Editing a nanobody against a Sphingobacterium DUF4286 protein

The target is a DUF4286 family protein from Sphingobacterium.

Target sequence: MYLYNISIIVDDENHQQLINWVKTTWLSKVENEVNFLKMLDTPHEGWTYCVQIITDNKQAIHSFQKDHVSLLQEHIALNYLEKAFIFDSIMEYIVGSSESN

Starting nanobody, numbered sequentially along the chain: EVQLVESGGGLVQPGGSLRLSCAASGFFFSYAHMGWFRQAPGQEREFVALIAPGGGSTDYSDSARGRFTISRDNAKNTVYLQMNSLKPEDTGVYFCAAIFRLSSNSPVEKEYWGQGTQVTVSS

Backbone model:
Amino acid sequence: MYLYNISIIVDDENHQQLINWVKTTWLSKVENEVNFLKMLDTPHEGWTYCVQIITDNKQAIHSFQKDHVSLLQEHIALNYLEKAFIFDSIMEYIVGSSESN
Amino acid sequence: EVQLVESGGGLVQPGGSLRLSCAASGFFFSYAHMGWFRQAPGQEREFVALIAPGGGSTDYSDSARGRFTISRDNAKNTVYLQMNSLKPEDTGVYFCAAIFRLSSNSPVEKEYWGQGTQVTVSS
Repeated sequence: MYLYNISIIVDDENHQQLINWVKTTWLSKVENEVNFLKMLDTPHEGWTYCVQIITDNKQAIHSFQKDHVSLLQEHIALNYLEKAFIFDSIMEYIVGSSESN
Repeated sequence: EVQLVESGGGLVQPGGSLRLSCAASGFFFSYAHMGWFRQAPGQEREFVALIAPGGGSTDYSDSARGRFTISRDNAKNTVYLQMNSLKPEDTGVYFCAAIFRLSSNSPVEKEYWGQGTQVTVSS
């Protein structure tokens, strides 16, 4: 089982505008079931938000990158260059790590 | 607007040391790749050193490796170049650069440059 995480890091002035676009425009076109989260208590300046996909199929992550992440990247490059950054990670679950309690 | 202001250049004898500073403003410093480049008279600007946003990954030209150290202080929005064992061939104008990529594997989207600081190594 894999977790694909996209971290969107954005400055204080632009975070509300960018995150509103993510919620209303970008995620509305995503067919995948996603978690959309705000990272709390970060040691970094700025605001960090995460979009996450959990899947058994690693190829679904690559399709999501091609179909959707490319559009997010383009939007940030055109409108938020120097003001927002994207980092992503593909992670594999370690046995027992996702168990409740 | 993006601004990069270099300082710390000067005249030094061979074997000496200098520490260059670059004060940055107008962009998200903590998430930019920062670098140093230099240009000798009559030559093209050449790469010296690069430091990743987190500060844990550095890269150097062959001529700088082992003698120069790039570092950054994200609290002060400042990048440094400690230059040791200086040689006459290190003479030139040293430029601070801020380099923006959309992701780590993307082409460079934009580069910003300071005005430069002169380093002269001669007896």

Every structure and change in binding described here comes from a computer prediction, and none has been measured.

Is predicted binding better after F27R and F28V, or not? These edits replace neighbouring aromatic rings in the nanobody's CDR1 loop with a charged arginine and a small valine. The starting design, our baseline, has no reliable placement on the target, so what the rings touch is unknown. The answer is no, it's worse. The candidate cannot be placed reliably either, leaving no contacts to explain the result.

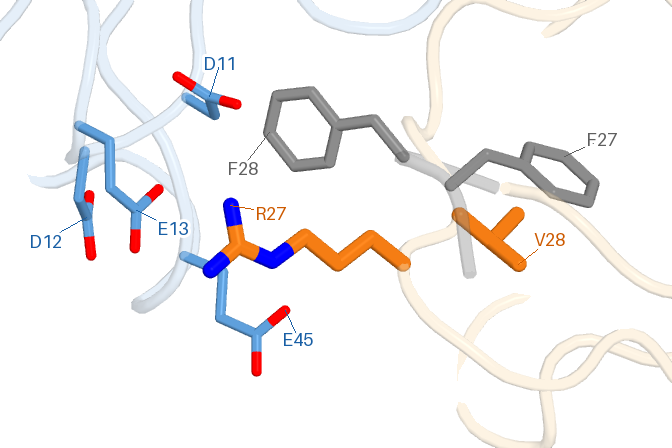
F27R and F28V near target D11, D12, E13 and E45, with the old binder laid onto the new pose, old side chains in gray, new ones in orange and target residues in blue. Here and below, any dashes link polar atoms that lie close in one sampled model; the text follows the consensus of the predictions, so the two can differ.

Would you agree that Y31E and K110I make a better binder than the baseline? One puts an acid in CDR1 and the other removes a positive charge from CDR3, both at positions with unknown contacts. The prediction disagrees: this candidate binds worse. Its position on the target stays uncertain, and neither edit can be singled out as the cause.

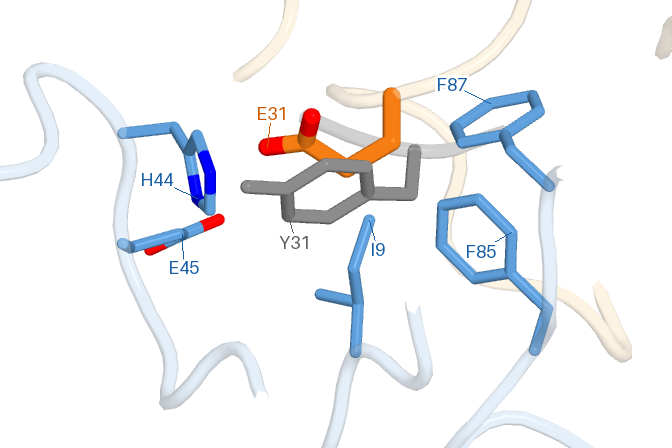
Y31E with target I9, H44, E45, F85 and F87.

Does R101K improve, impair or maintain binding? It keeps the positive charge at this CDR3 position while exchanging arginine, whose partners are unknown, for lysine. It likely impairs binding. The chemical change is modest, but without a dependable pose for either design, the reason remains open.

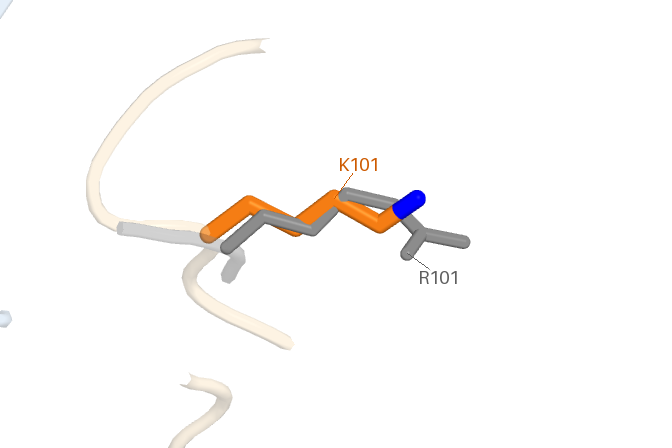
R101K, with no target residue close enough to be drawn.

Is complex formation favoured or disfavoured by F28P? The CDR1 phenylalanine, with no contacts we can yet assign, becomes a proline, which restricts the backbone. It is disfavoured in the prediction. Again no trustworthy pose emerges to say why, and the starting design remains the baseline.

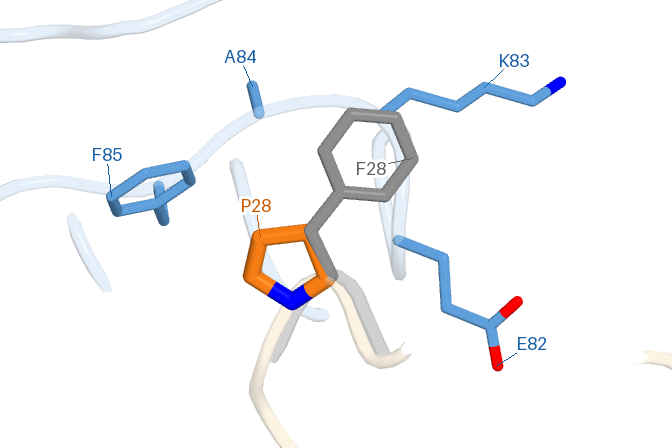
F28P near target E82, K83, A84 and F85, with the old binder laid onto the new pose.

Is binding better after L102V, or not? This CDR3 leucine, whose contacts are also unknown, gives way to a shorter side chain that branches closer to the backbone. Better, yes, according to the prediction, and the nanobody now has a credible pose. Its V102 rests against the target's helical Q73, I76 and A77 and against I86 on a strand, while its backbone hydrogen bonds to that of I86. A compact hydrophobic group probably fits between helix and strand in a way that lets the backbones meet. L102V joins the baseline.

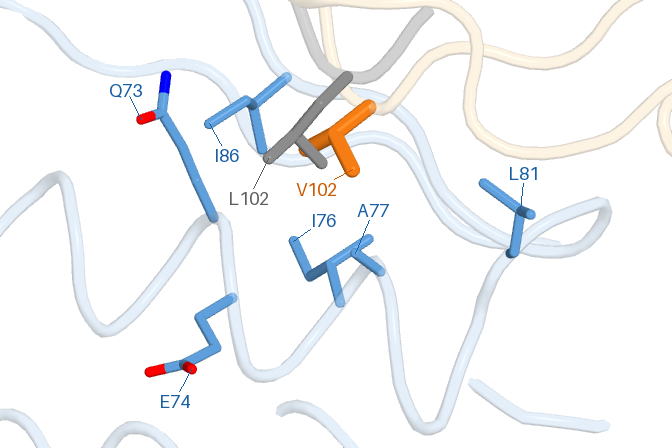
L102V among target Q73, E74, I76, A77, L81 and I86.

Suppose someone says F27W makes a better binder. It enlarges a CDR1 ring that only grazes target E82. Agree or disagree? Disagree, since it is predicted to bind worse. The candidate loses its well-defined placement, so there are no new contacts to inspect. The larger ring may disturb the loop, though the old passing contact does little to explain the loss.

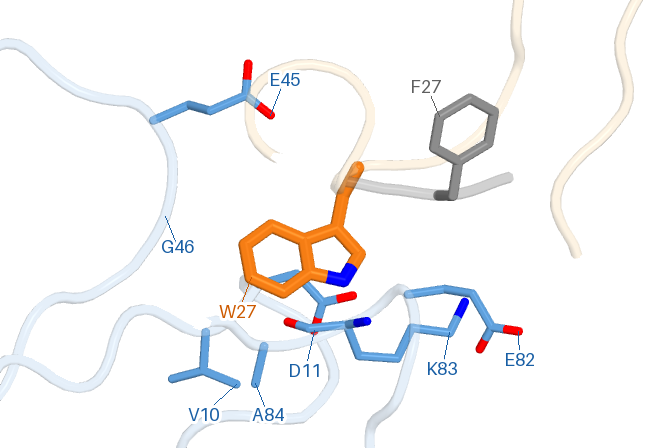
F27W laid onto the earlier design's pose, near target V10, D11, E45, G46, E82, K83 and A84.

Would you expect S103V to improve, impair or maintain binding? In the baseline, this CDR3 serine lies against target I86. The edit likely impairs binding. The valine still meets I86 and also reaches target Q73, while the nanobody's F28 gains contact with target F85. These additions don't account for the decline. The position may prefer a small polar group, and the serine stays.

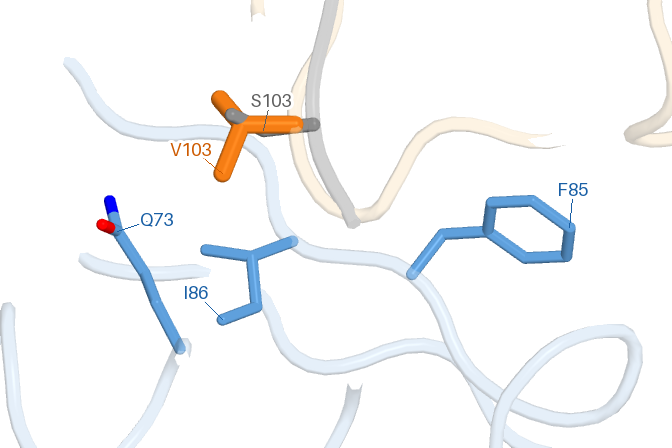
S103V beside target Q73, F85 and I86.

Do V102W and E109F together favour or disfavour the complex? Both put large aromatics in CDR3, where V102 nestles against target Q73, I76, A77 and I86, and E109 lies against target A77 and L81. The modelled complex is strongly disfavoured, and no reliable pose remains. Tryptophan is plausibly too large for the space valine occupies, but its effect cannot be separated from that of E109F.

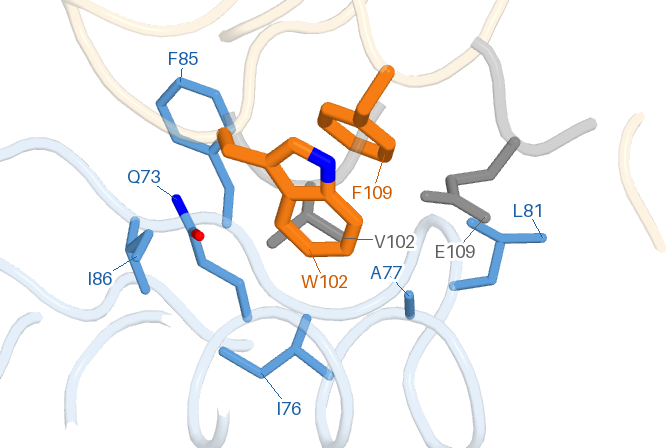
V102W and E109F with target Q73, I76, A77, L81, F85 and I86.

Does the nanobody bind better after Y31S, or not? This removes a CDR1 ring that leans on the target's strand residues I9 and F85. Yes, predicted binding is better. The serine touches target A84 instead, and the nanobody's H33 and P53 now meet target F85, although its S30 loses a hydrogen bond to target E45. Removing the bulky tyrosine may let CDR1 and CDR2 settle around F85. The baseline now carries Y31S along with L102V.

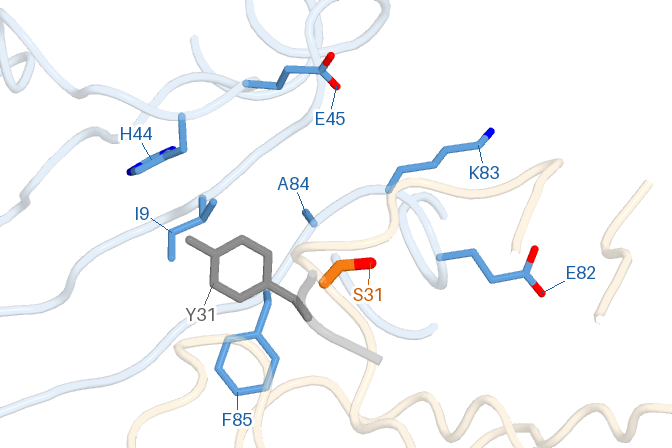
Y31S with target I9, H44, E45, E82, K83, A84 and F85.

Is it fair to say that F28M with F100Y beats the baseline? In CDR1, F28 is surrounded by target I9, V10, D11, E45, G46 and K83, and shares a backbone hydrogen bond with target E82. In CDR3, F100 rests on target L81 and E82. No, the candidate is predicted to bind far worse, and it can no longer be placed with confidence. Flexible methionine may be a poor substitute for a flat ring, or tyrosine's added hydroxyl may be hard to accommodate. Either or both could be responsible.

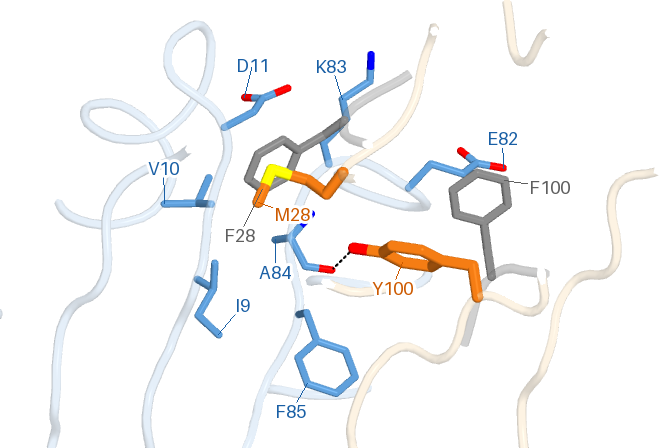
F28M and F100Y near target I9, V10, D11, E82, K83, A84 and F85.

Will S31M improve, impair or maintain binding? The small CDR1 serine, which touches target A84, becomes a long hydrophobic residue. It likely impairs binding. Methionine reaches target I9 and F85, as the original tyrosine does, and the nanobody's K110 picks up contact with target L81. Although hydrophobic partners would seem to suit methionine, bulk here probably gets in the way of the surrounding loop's fit. The baseline keeps its serine.

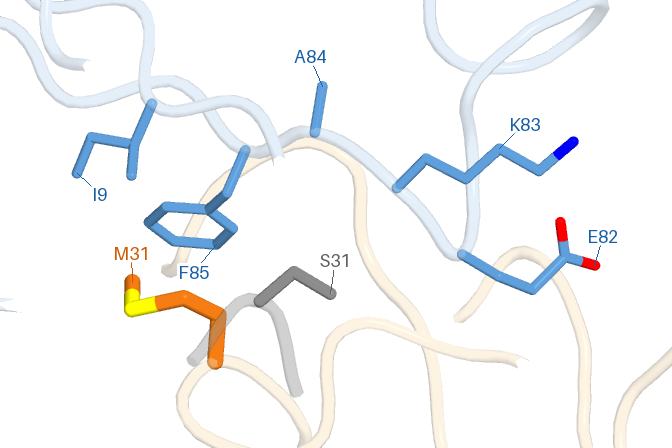
S31M beside target I9, E82, K83, A84 and F85.

Is the complex favoured or disfavoured by F28P on the present baseline? This time we know that the ring sits among target I9, V10, D11, E45, G46 and K83, with its backbone bonded to that of target E82. The prediction is that it is heavily disfavoured, and the pose becomes uncertain. Proline cannot fill the space of a phenyl ring, has no backbone NH to donate and constrains the loop's shape. Any of these could undo what looks like an anchor.

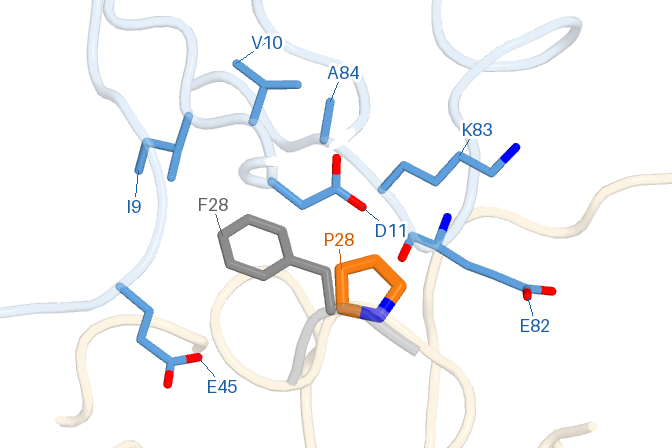
F28P laid onto the earlier design's pose, among target I9, V10, D11, E45, E82, K83 and A84.

Is binding any better after V102I? The edit adds a single carbon to the CDR3 valine that sits against target Q73, I76, A77 and I86. No, it is computed to be worse. Isoleucine keeps the same neighbours and the backbone hydrogen bond to target I86, so the contacts alone offer no explanation. One reading is that valine already fills the available room.

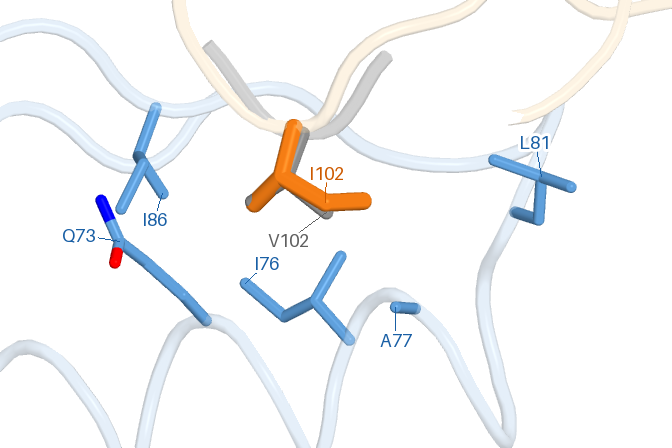
V102I among target Q73, I76, A77, L81 and I86.

Would you agree that V102M makes a better binder? It puts a longer, unbranched chain in place of that same valine, between the target's helix and I86. The prediction disagrees, with much worse binding. Methionine retains the backbone bond to target I86 and still touches Q73 and A77, but it no longer packs against I76 or I86. Taken with leucine and isoleucine, this suggests that the site rewards a short branched shape more than hydrophobicity alone. Valine stays.

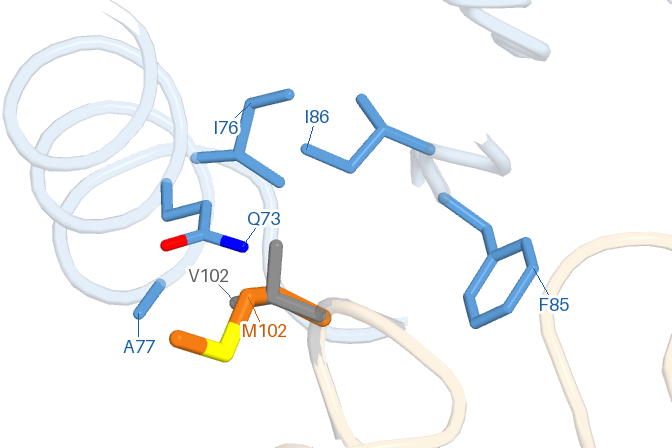
V102M with target Q73, I76, A77, F85 and I86.

What is your estimate for H33Y with G54I: is binding improved, impaired or maintained? H33 in CDR1 touches target F85, while G54 in CDR2 has no consistent contact with the target. It is likely improved. The new I54 lies against target H44 and F85, Y33 makes no lasting contact, and the nanobody's S31 shifts from target A84 to F85. Isoleucine covering those rings is an appealing explanation, but the edits arrive together and tyrosine could contribute indirectly. Both enter the baseline.

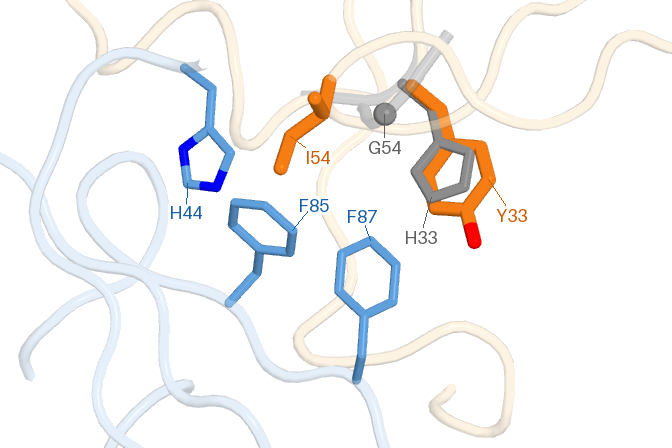
G54I and H33Y near target H44, F85 and F87.

Is complex formation favoured or disfavoured by S31N? The CDR1 serine, now resting against target F85, becomes a somewhat larger residue that is still polar. It is sharply disfavoured in the prediction. Asparagine touches target I9 and F85 and hydrogen bonds to the backbone of I9, while the nanobody's Y33 reaches F85 and its I54 reaches I9. However, the nanobody's F28 loses its backbone bond to target E82 and its contact with K83, and its E109 parts from target A77. The local gains seem to come at the cost of the wider fit, and the edit is dropped.

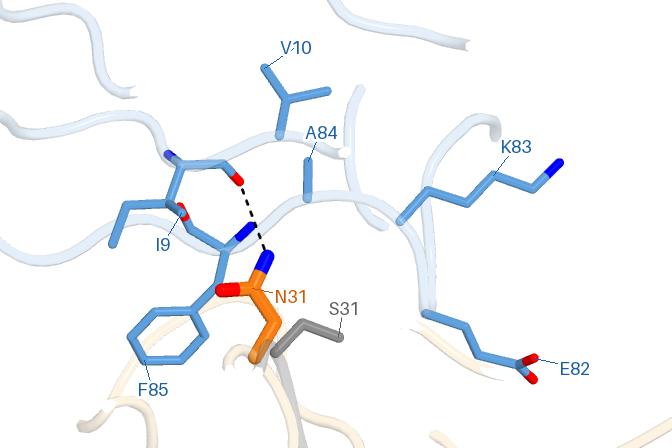
S31N with target I9, V10, E82, K83, A84 and F85.

The best design in the series therefore combines Y31S, H33Y, G54I and L102V. It is predicted to bind far better than the start, with moderate confidence in the modelled interface.

Final sequence: EVQLVESGGGLVQPGGSLRLSCAASGFFFSSAYMGWFRQAPGQEREFVALIAPIGGSTDYSDSARGRFTISRDNAKNTVYLQMNSLKPEDTGVYFCAAIFRVSSNSPVEKEYWGQGTQVTVSS

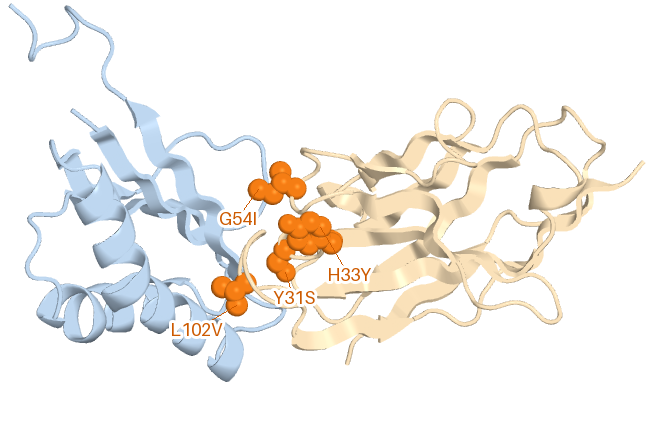
The whole final complex, with the target in pale blue, the nanobody in pale orange and the side chains that differ from the start as orange spheres.

Against this target, the predictions favour a nanobody anchored by F28 and V102, each combining hydrophobic packing with a backbone hydrogen bond. Phenylalanine at 28 sits among target I9, V10, D11, E45, G46 and K83 and bonds to E82. Valine at 102 fits against target Q73, I76, A77 and I86 and bonds to I86. Target F85 is best covered by a small serine at nanobody position 31 together with P53 and I54, the last tested only alongside Y33. The nanobody's CDR3 supplies the rest: F100 lies on target L81 and E82, E109 lies on target A77 and L81, and the hydroxyl-bearing S103 and Y112 hydrogen bond to target Q73 and E82, respectively.

The predictions argue against giving up the ring at nanobody position 28, especially for proline, and against the larger residues tried at 31 and 102. Tryptophan at 27, valine at 103 and, in the starting design, lysine at 101 also fare worse. Several candidates gain contacts and still lose predicted binding, so the favoured side chains are those that fit their own space while leaving the anchors undisturbed.